Student: What is the target, and where does the binder sit?

Tutor: It is bacterial 7,8-dihydroneopterin aldolase, an enzyme of folate synthesis. The site is a mostly helical surface where acidic side chains border a hydrophobic patch. The structures and every change in binding discussed here are computed, and none is confirmed by measurement.

Student: The target sequence is: MRARRGADGGPGYRGAVTVTVELYGLEVAGAHGVEEEERRRPQPFLYDLWLEVPDAATSDRLEATVDYRDVVSCVQEVSAGRQFQLLEAMAAAVADALVDGFELEAARVRVRKPSVRLEASVEWTAATVERRRP

The starting binder, a nanobody, is: EVQLVESGGGLVQPGGSLRLSCTASGMTGTVIRWGWYRQAPGNQRELAATISKGGDARYADSVKGRFTISRDKNTVYLQMNSLKPEDTAVYYCHLRLINPGIRAYNYWGQGTQVTVSS

Folding the sequences together gives this model.
Amino acid sequence: MRARRGADGGPGYRGAVTVTVELYGLEVAGAHGVEEEERRRPQPFLYDLWLEVPDAATSDRLEATVDYRDVVSCVQEVSAGRQFQLLEAMAAAVADALVDGFELEAARVRVRKPSVRLEASVEWTAATVERRRP
Amino acid sequence: EVQLVESGGGLVQPGGSLRLSCTASGMTGTVIRWGWYRQAPGNQRELAATISKGGDARYADSVKGRFTISRDKNTVYLQMNSLKPEDTAVYYCHLRLINPGIRAYNYWGQGTQVTVSS
């Protein structure tokens, strides 16, 4: 008997569909910065998120995907839970919390600092960190 | 250390009602979301109901209109009405939280059996 053809073009061809859920420009005030003066008052930071969700999320079922409101709460709690000096530490902490808390395949997090003061005209500086599930 | 203790399961006739409770102890941090999941023999665990920190409740289509999730402090409830044999499963409490160390955690209870049989 000949091998059956699968609907996806071959036997065992059930590779994961990578779905990225995105959130841009989440503004969260936080008392972060290298200088002590920066840490005395909250400043606006913008978070951009790329969340790789498990393949089951393509099932069009609410329980199979990530709720943006829970993600926002997570970012806000990470920011409020500690003062950070470096953007890369902020981005890493958020990425870790999102991967672990939402059981994501990966989270890429960019933290933008629009209130930066440099001798040149700069709109913002940023750090981007990606964490993958181990 | 967070512990989840479920109660309220049991044997009930079709059309009956049960109320499940799940109490968290040892909690430090902020609740993001509570959930009730269920697993029938031979099946994968599936969501039945969930409720956010802010009180937004959502339900699987198979239980909508019959089940009601609610919370009070460290306890989450699942009121199950008009029970059907298809609702027979082990029901698991789930909690997602962020603790003061800026870590996110998912906790699961050990499960409580619900059996709907005439």

How do they meet?

Tutor: Numbering runs sequentially along each chain, without an antibody scheme. The binder's CDR1 and CDR2 face the target's D67, R69, D70 and E77. Its CDR3 reaches across V78 and F84 toward A97, D100 and G101.

Student: The first step makes two CDR3 substitutions, I98M and I102R. The binder's I98 touches the target's C74 and E77, and I102 rests against V78, R82 and F84. What happens?

Tutor: The pair is predicted to diminish binding, and no reliable pose emerges. Arginine may be unwelcome on a largely nonpolar patch beside the target's R82, but methionine could also contribute. The starting design remains the running best.

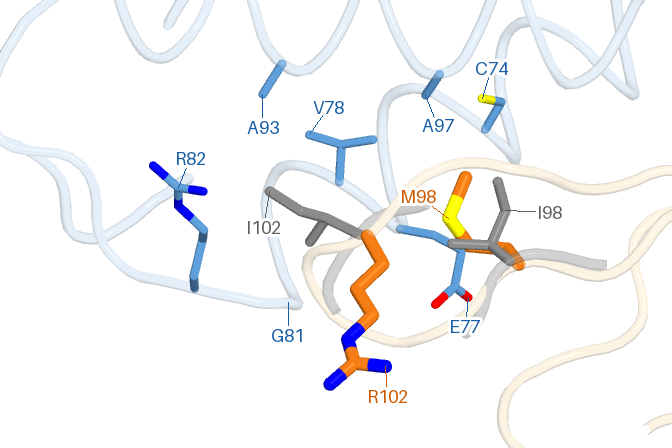
I102R and I98M near the target's E77, V78 and R82, with old side chains gray, new ones orange and target residues blue. Throughout, dashed lines are the polar contacts of just the one model drawn; the text counts only contacts that most of the models share.

Student: What about I102W alone, against that same V78, R82 and F84 patch?

Tutor: Predicted binding diminishes, again without a dependable pose, so isoleucine stays. Tryptophan is hydrophobic too, which suggests that its size or rigid shape is the difficulty.

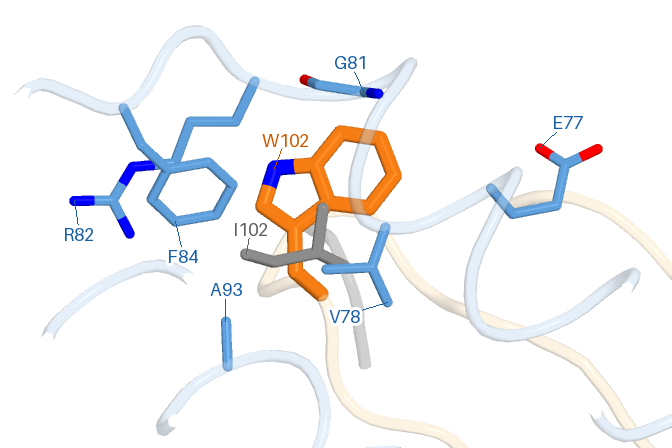
I102W beside the target's V78, R82 and F84.

Student: Next come S52N and A104V. In CDR2, S52 only grazes the target's D70, while A104 in CDR3 touches A97.

Tutor: Together they are predicted to boost binding and become the running best. N52 lightly brushes R69 and D70, and V104 reaches G101 as well as A97. Elsewhere, the binder's D56 eases away from the like-charged D67 and loses its packing with R69, and I98 leaves C74. Valine plausibly fills space beside the small target residues, though neither substitution is tested alone.

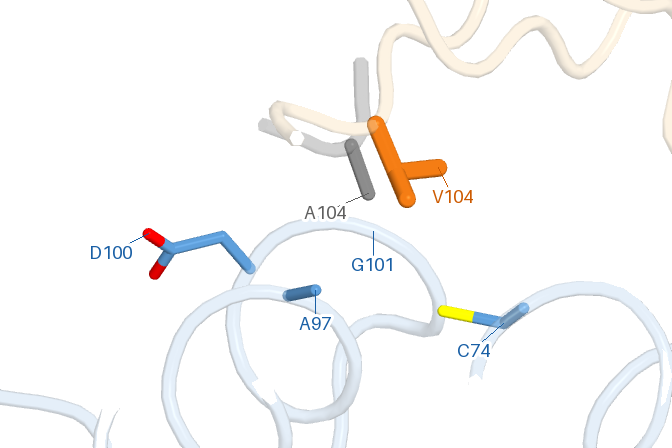
A104V with the target's A97, D100 and G101.

Student: Now I32K and K53R. I32 in CDR1 lies against the target's D70 and C74, and K53 in CDR2 forms a salt bridge with E77.

Tutor: This is predicted to diminish binding sharply, with no trustworthy pose, and both are dropped. Extra positive charge looks attractive near these acids, but lysine may lose isoleucine's close fit, or arginine may crowd E77.

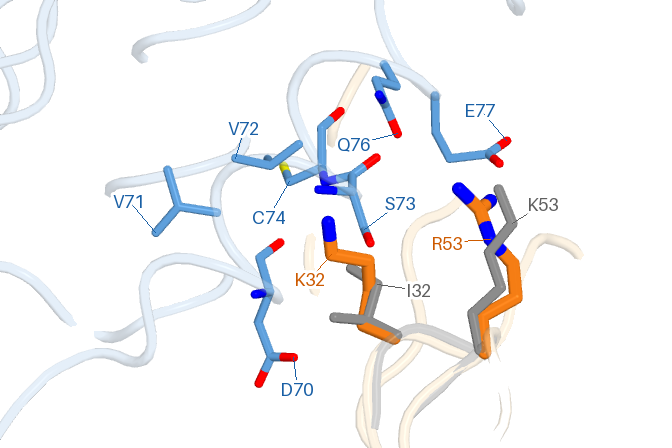
I32K and K53R, overlaid on the earlier design's pose, near the target's D70, C74 and E77.

Student: And R96Q? The binder's R96, in CDR3, makes a salt bridge with D70, hydrogen-bonds to the G101 backbone and leans on the target's F102.

Tutor: Predicted binding is greatly diminished, and the binder cannot be placed with confidence. Glutamine presumably gives up the ion pair while offering little nonpolar surface in return. R96 stays.

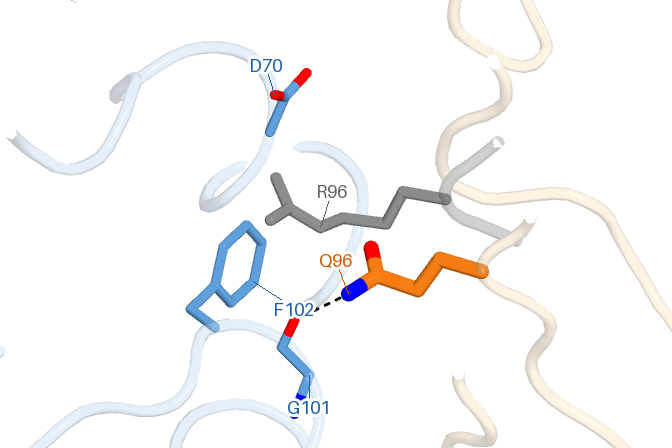
R96Q among the target's D70, G101 and F102.

Student: The next step combines R33P and I98T. R33 in CDR1 forms salt bridges with the target's D67 and D70, close to R69, while I98 touches E77.

Tutor: The prediction is a steep drop in binding with no settled pose, so neither is kept. Proline removes the charge and may distort the loop, while threonine shrinks a hydrophobic contact. Either could be responsible.

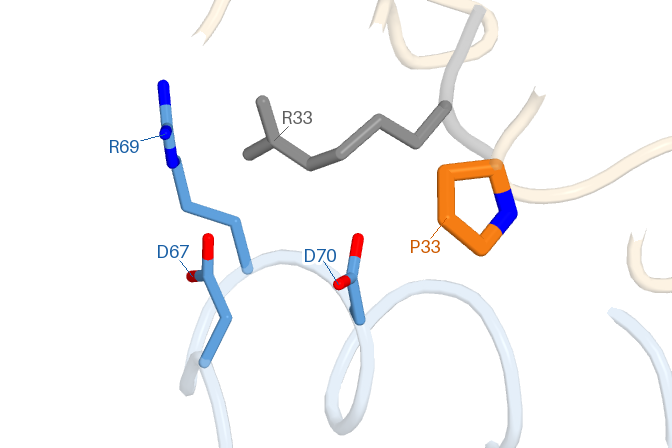
R33P facing the target's D67, R69 and D70.

Student: What does V104L do, where the binder's valine nestles against A97 and G101?

Tutor: It is predicted to diminish binding severely and yields no convincing pose. Alanine and valine both fit here, so leucine probably reaches too far for such a close approach to the helix. Valine is retained.

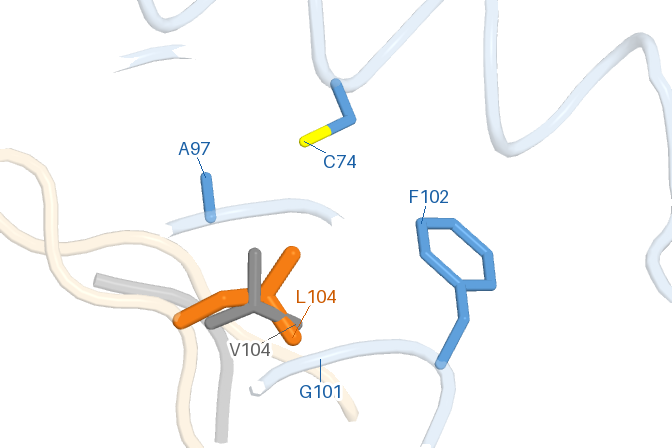
V104L next to the target's A97, G101 and F102.

Student: Then N106H. This CDR3 asparagine hydrogen-bonds to the backbone of the target's G101.

Tutor: Binding is predicted to diminish, leaving the running best unchanged. Histidine keeps that hydrogen bond, while the binder's N52 gains one to D70 and D56 settles against R69. These contacts do not explain the decline.

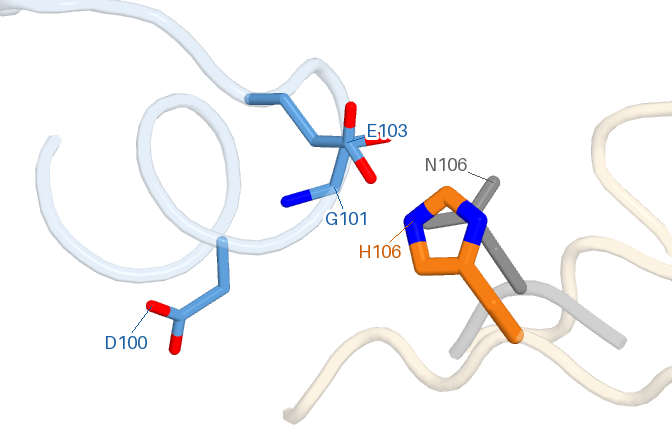
N106H near the target's D100, G101 and E103.

Student: How about R58S with I98D? R58 in CDR2 touches the target's L62 and pairs with D67, near R69. I98 still meets E77.

Tutor: They are predicted to diminish binding heavily, with no credible pose, and are discarded. Serine cannot supply the salt bridge, and aspartate puts a negative charge beside E77. Both are plausible costs.

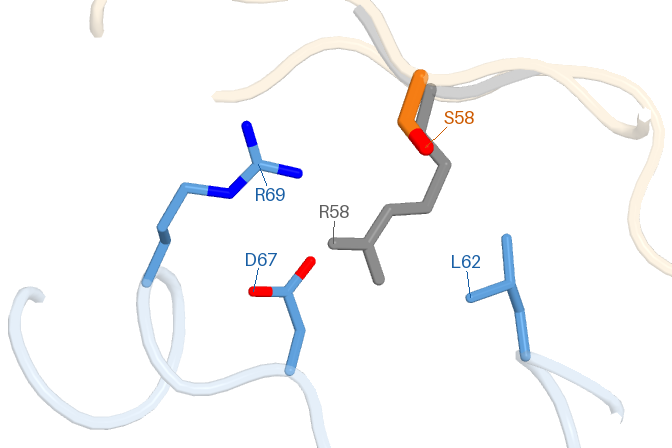
R58S, overlaid on the earlier design's pose, with the target's L62, D67 and R69.

Student: Next are A57T and I102L. A57 in CDR2 has no lasting target contact, and the binder's I102 now touches V78 and G81.

Tutor: A boost in binding is predicted, making this the running best. T57 just brushes R69, and L102 adds R82 to the contacts with V78 and G81. Leucine branches farther from the backbone and may follow this surface better, although threonine could share the credit.

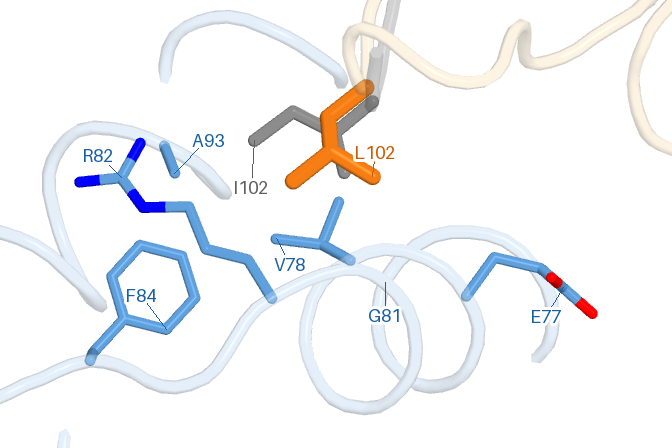
I102L against the target's V78, G81 and R82.

Student: Now R96M together with N106H. The binder's R96 still engages D70, G101 and the target's F102, and N106 bonds to the G101 backbone.

Tutor: The combination is predicted to boost binding, and both carry forward. M96 lies against G101 and F102, and H106 touches G101 and hydrogen-bonds to the backbones of D100 and G101. The binder's V104 gains a backbone hydrogen bond to D100, and L102 reaches F84. The salt bridges from position 96 to D70 and from R33 to D67 disappear, as do the framework's contacts with E63.

Methionine may offer nonpolar packing that glutamine could not, letting CDR3 seat more closely. Since N106H alone diminished predicted binding in an earlier design, its effect seems to depend on its neighbors.

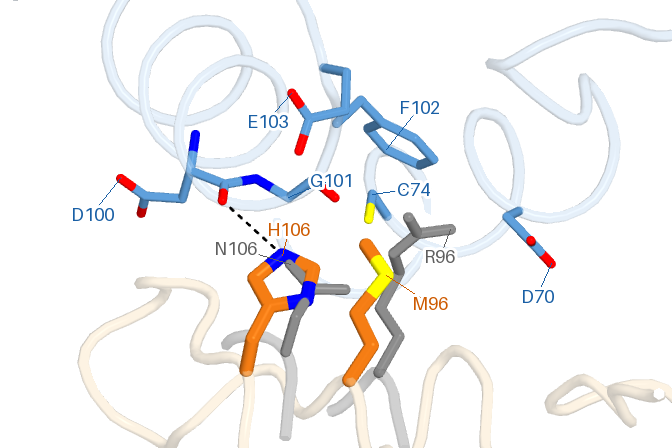
R96M and N106H around the target's D70, D100, G101 and F102.

Student: What follows from D56E and L102A? D56 in CDR2 forms a salt bridge with the target's R69, and L102 covers V78, G81, R82 and F84.

Tutor: Predicted binding diminishes, so both are set aside. E56 preserves the salt bridge, but A102 touches only V78, and the binder's V104 loses its backbone bond to D100. The uncovered patch is the likelier cause, though the pair does not isolate it.

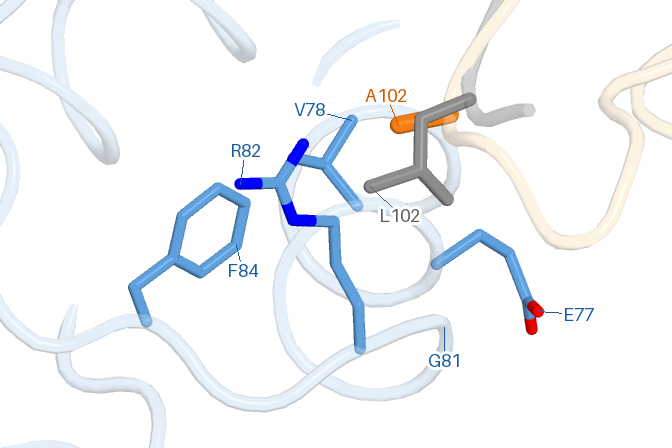
L102A with the target's V78, G81, R82 and F84.

Student: And G54N, at a CDR2 glycine with no persistent target contact?

Tutor: Binding is predicted to stay about the same, and glycine remains. N54 skims the target's S73, which the binder's K53 now also touches. Such peripheral contacts apparently add little.

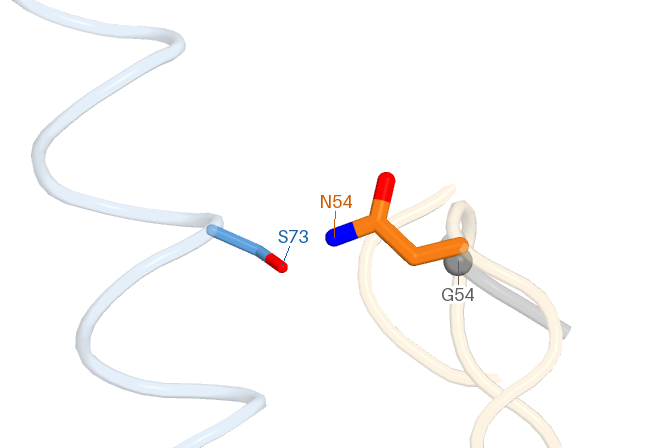
G54N beside the target's S73.

Student: What about I98L, where the binder's isoleucine rests against E77?

Tutor: This is predicted to boost binding and becomes the running best. L98 touches V78 as well as E77. The backbone of the binder's T57 gains a hydrogen bond to R69, while I32 lets go of D70 and S73. The two side chains are the same size, so the gain probably comes from shape, with leucine reaching the hydrophobic V78.

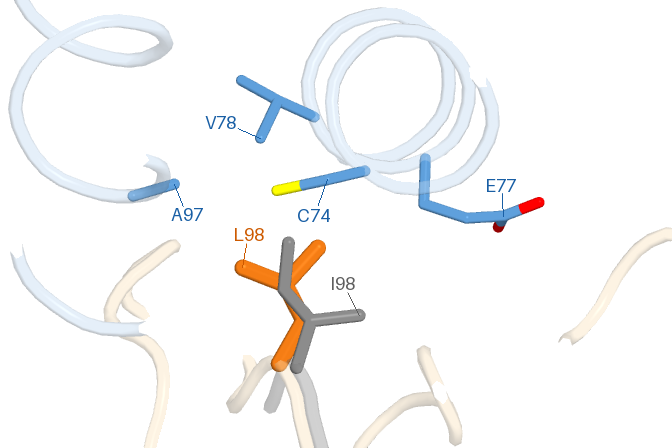
I98L near the target's C74, E77 and V78.

Student: Now G54N with D56N. The binder's G54 grazes S73, and D56 lies against R69.

Tutor: Predicted binding is essentially unchanged, and neither is adopted. N54 hydrogen-bonds to the target's Q76, and N56 keeps the R69 contact. An exposed hydrogen bond may gain little over bonding to water, and the charge at position 56 seems dispensable here, unless the two effects cancel.

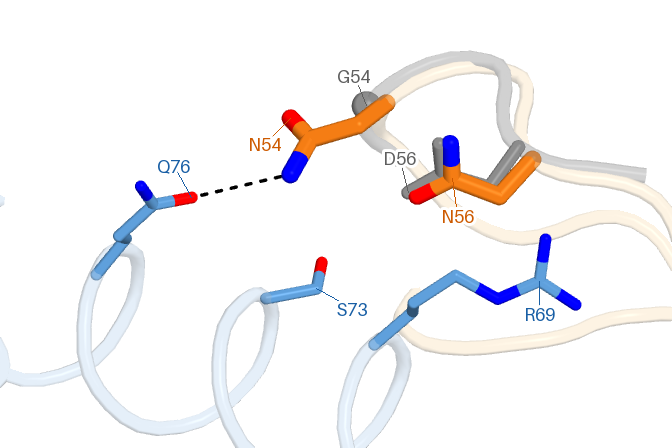
G54N and D56N with the target's R69, S73 and Q76.

Student: Then L102F and R103Y. L102 spans the target's V78, G81, R82 and F84, while R103 in CDR3 touches D96 and forms a salt bridge with D100.

Tutor: They are predicted to diminish binding markedly and are not kept. The pose shifts, the new phenylalanine misses F84, and Y103 hardly reaches D100. The binder's N52, T57 and V104 lose their hydrogen bonds, although I32 regains D70 and S73, and R58 pairs with D67. Ring bulk, the lost salt bridge or both may be displacing the binder.

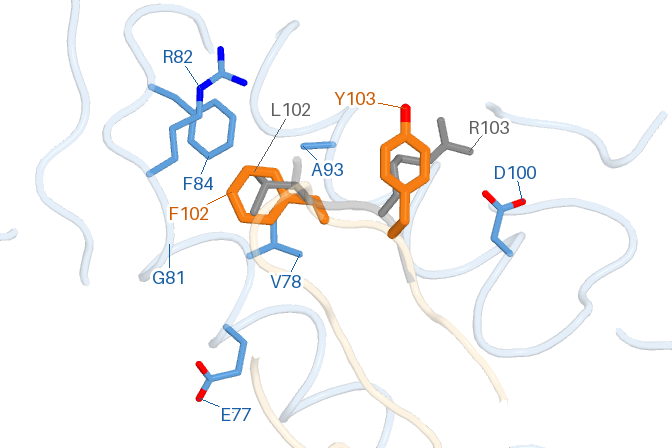
L102F and R103Y near the target's V78, R82, F84 and D100.

Student: Which design is best overall?

Tutor: The one carrying S52N, A57T, R96M, I98L, I102L, A104V and N106H. It is predicted to bind far better than the start, with a confidently modelled interface. Its sequence is: EVQLVESGGGLVQPGGSLRLSCTASGMTGTVIRWGWYRQAPGNQRELAATINKGGDTRYADSVKGRFTISRDKNTVYLQMNSLKPEDTAVYYCHLMLLNPGLRVYHYWGQGTQVTVSS

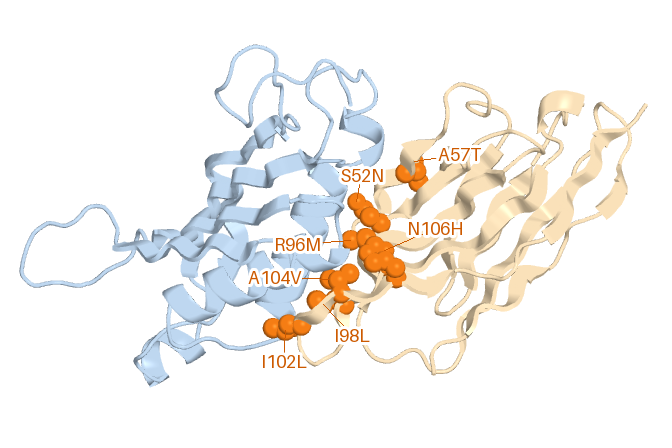
The whole final complex, with the target pale blue, the binder pale orange and side chains that differ from the start as orange spheres.

Student: So what does this target want from a binder?

Tutor: The predictions favor well-fitted nonpolar side chains in CDR3: leucine at 98 against the target's E77 and V78, leucine at 102 across V78, G81, R82 and F84, and valine at 104 against A97 and G101. Methionine at 96 is favored together with histidine at 106, which bonds to the target's D100 and G101 backbone.

Around that core, the favored design keeps the binder's R33 and N52 on the target's D70, R103 on D100, I32 and K53 against E77, and the T57 backbone bonded to R69. The predictions argue against tryptophan at 102, leucine at 104 and glutamine at 96. Less certainly, because these come in pairs, they disfavor small polar or acidic residues at 98, alanine, arginine or phenylalanine at 102, lysine at 32, and losing the arginines at 33, 58 or 103.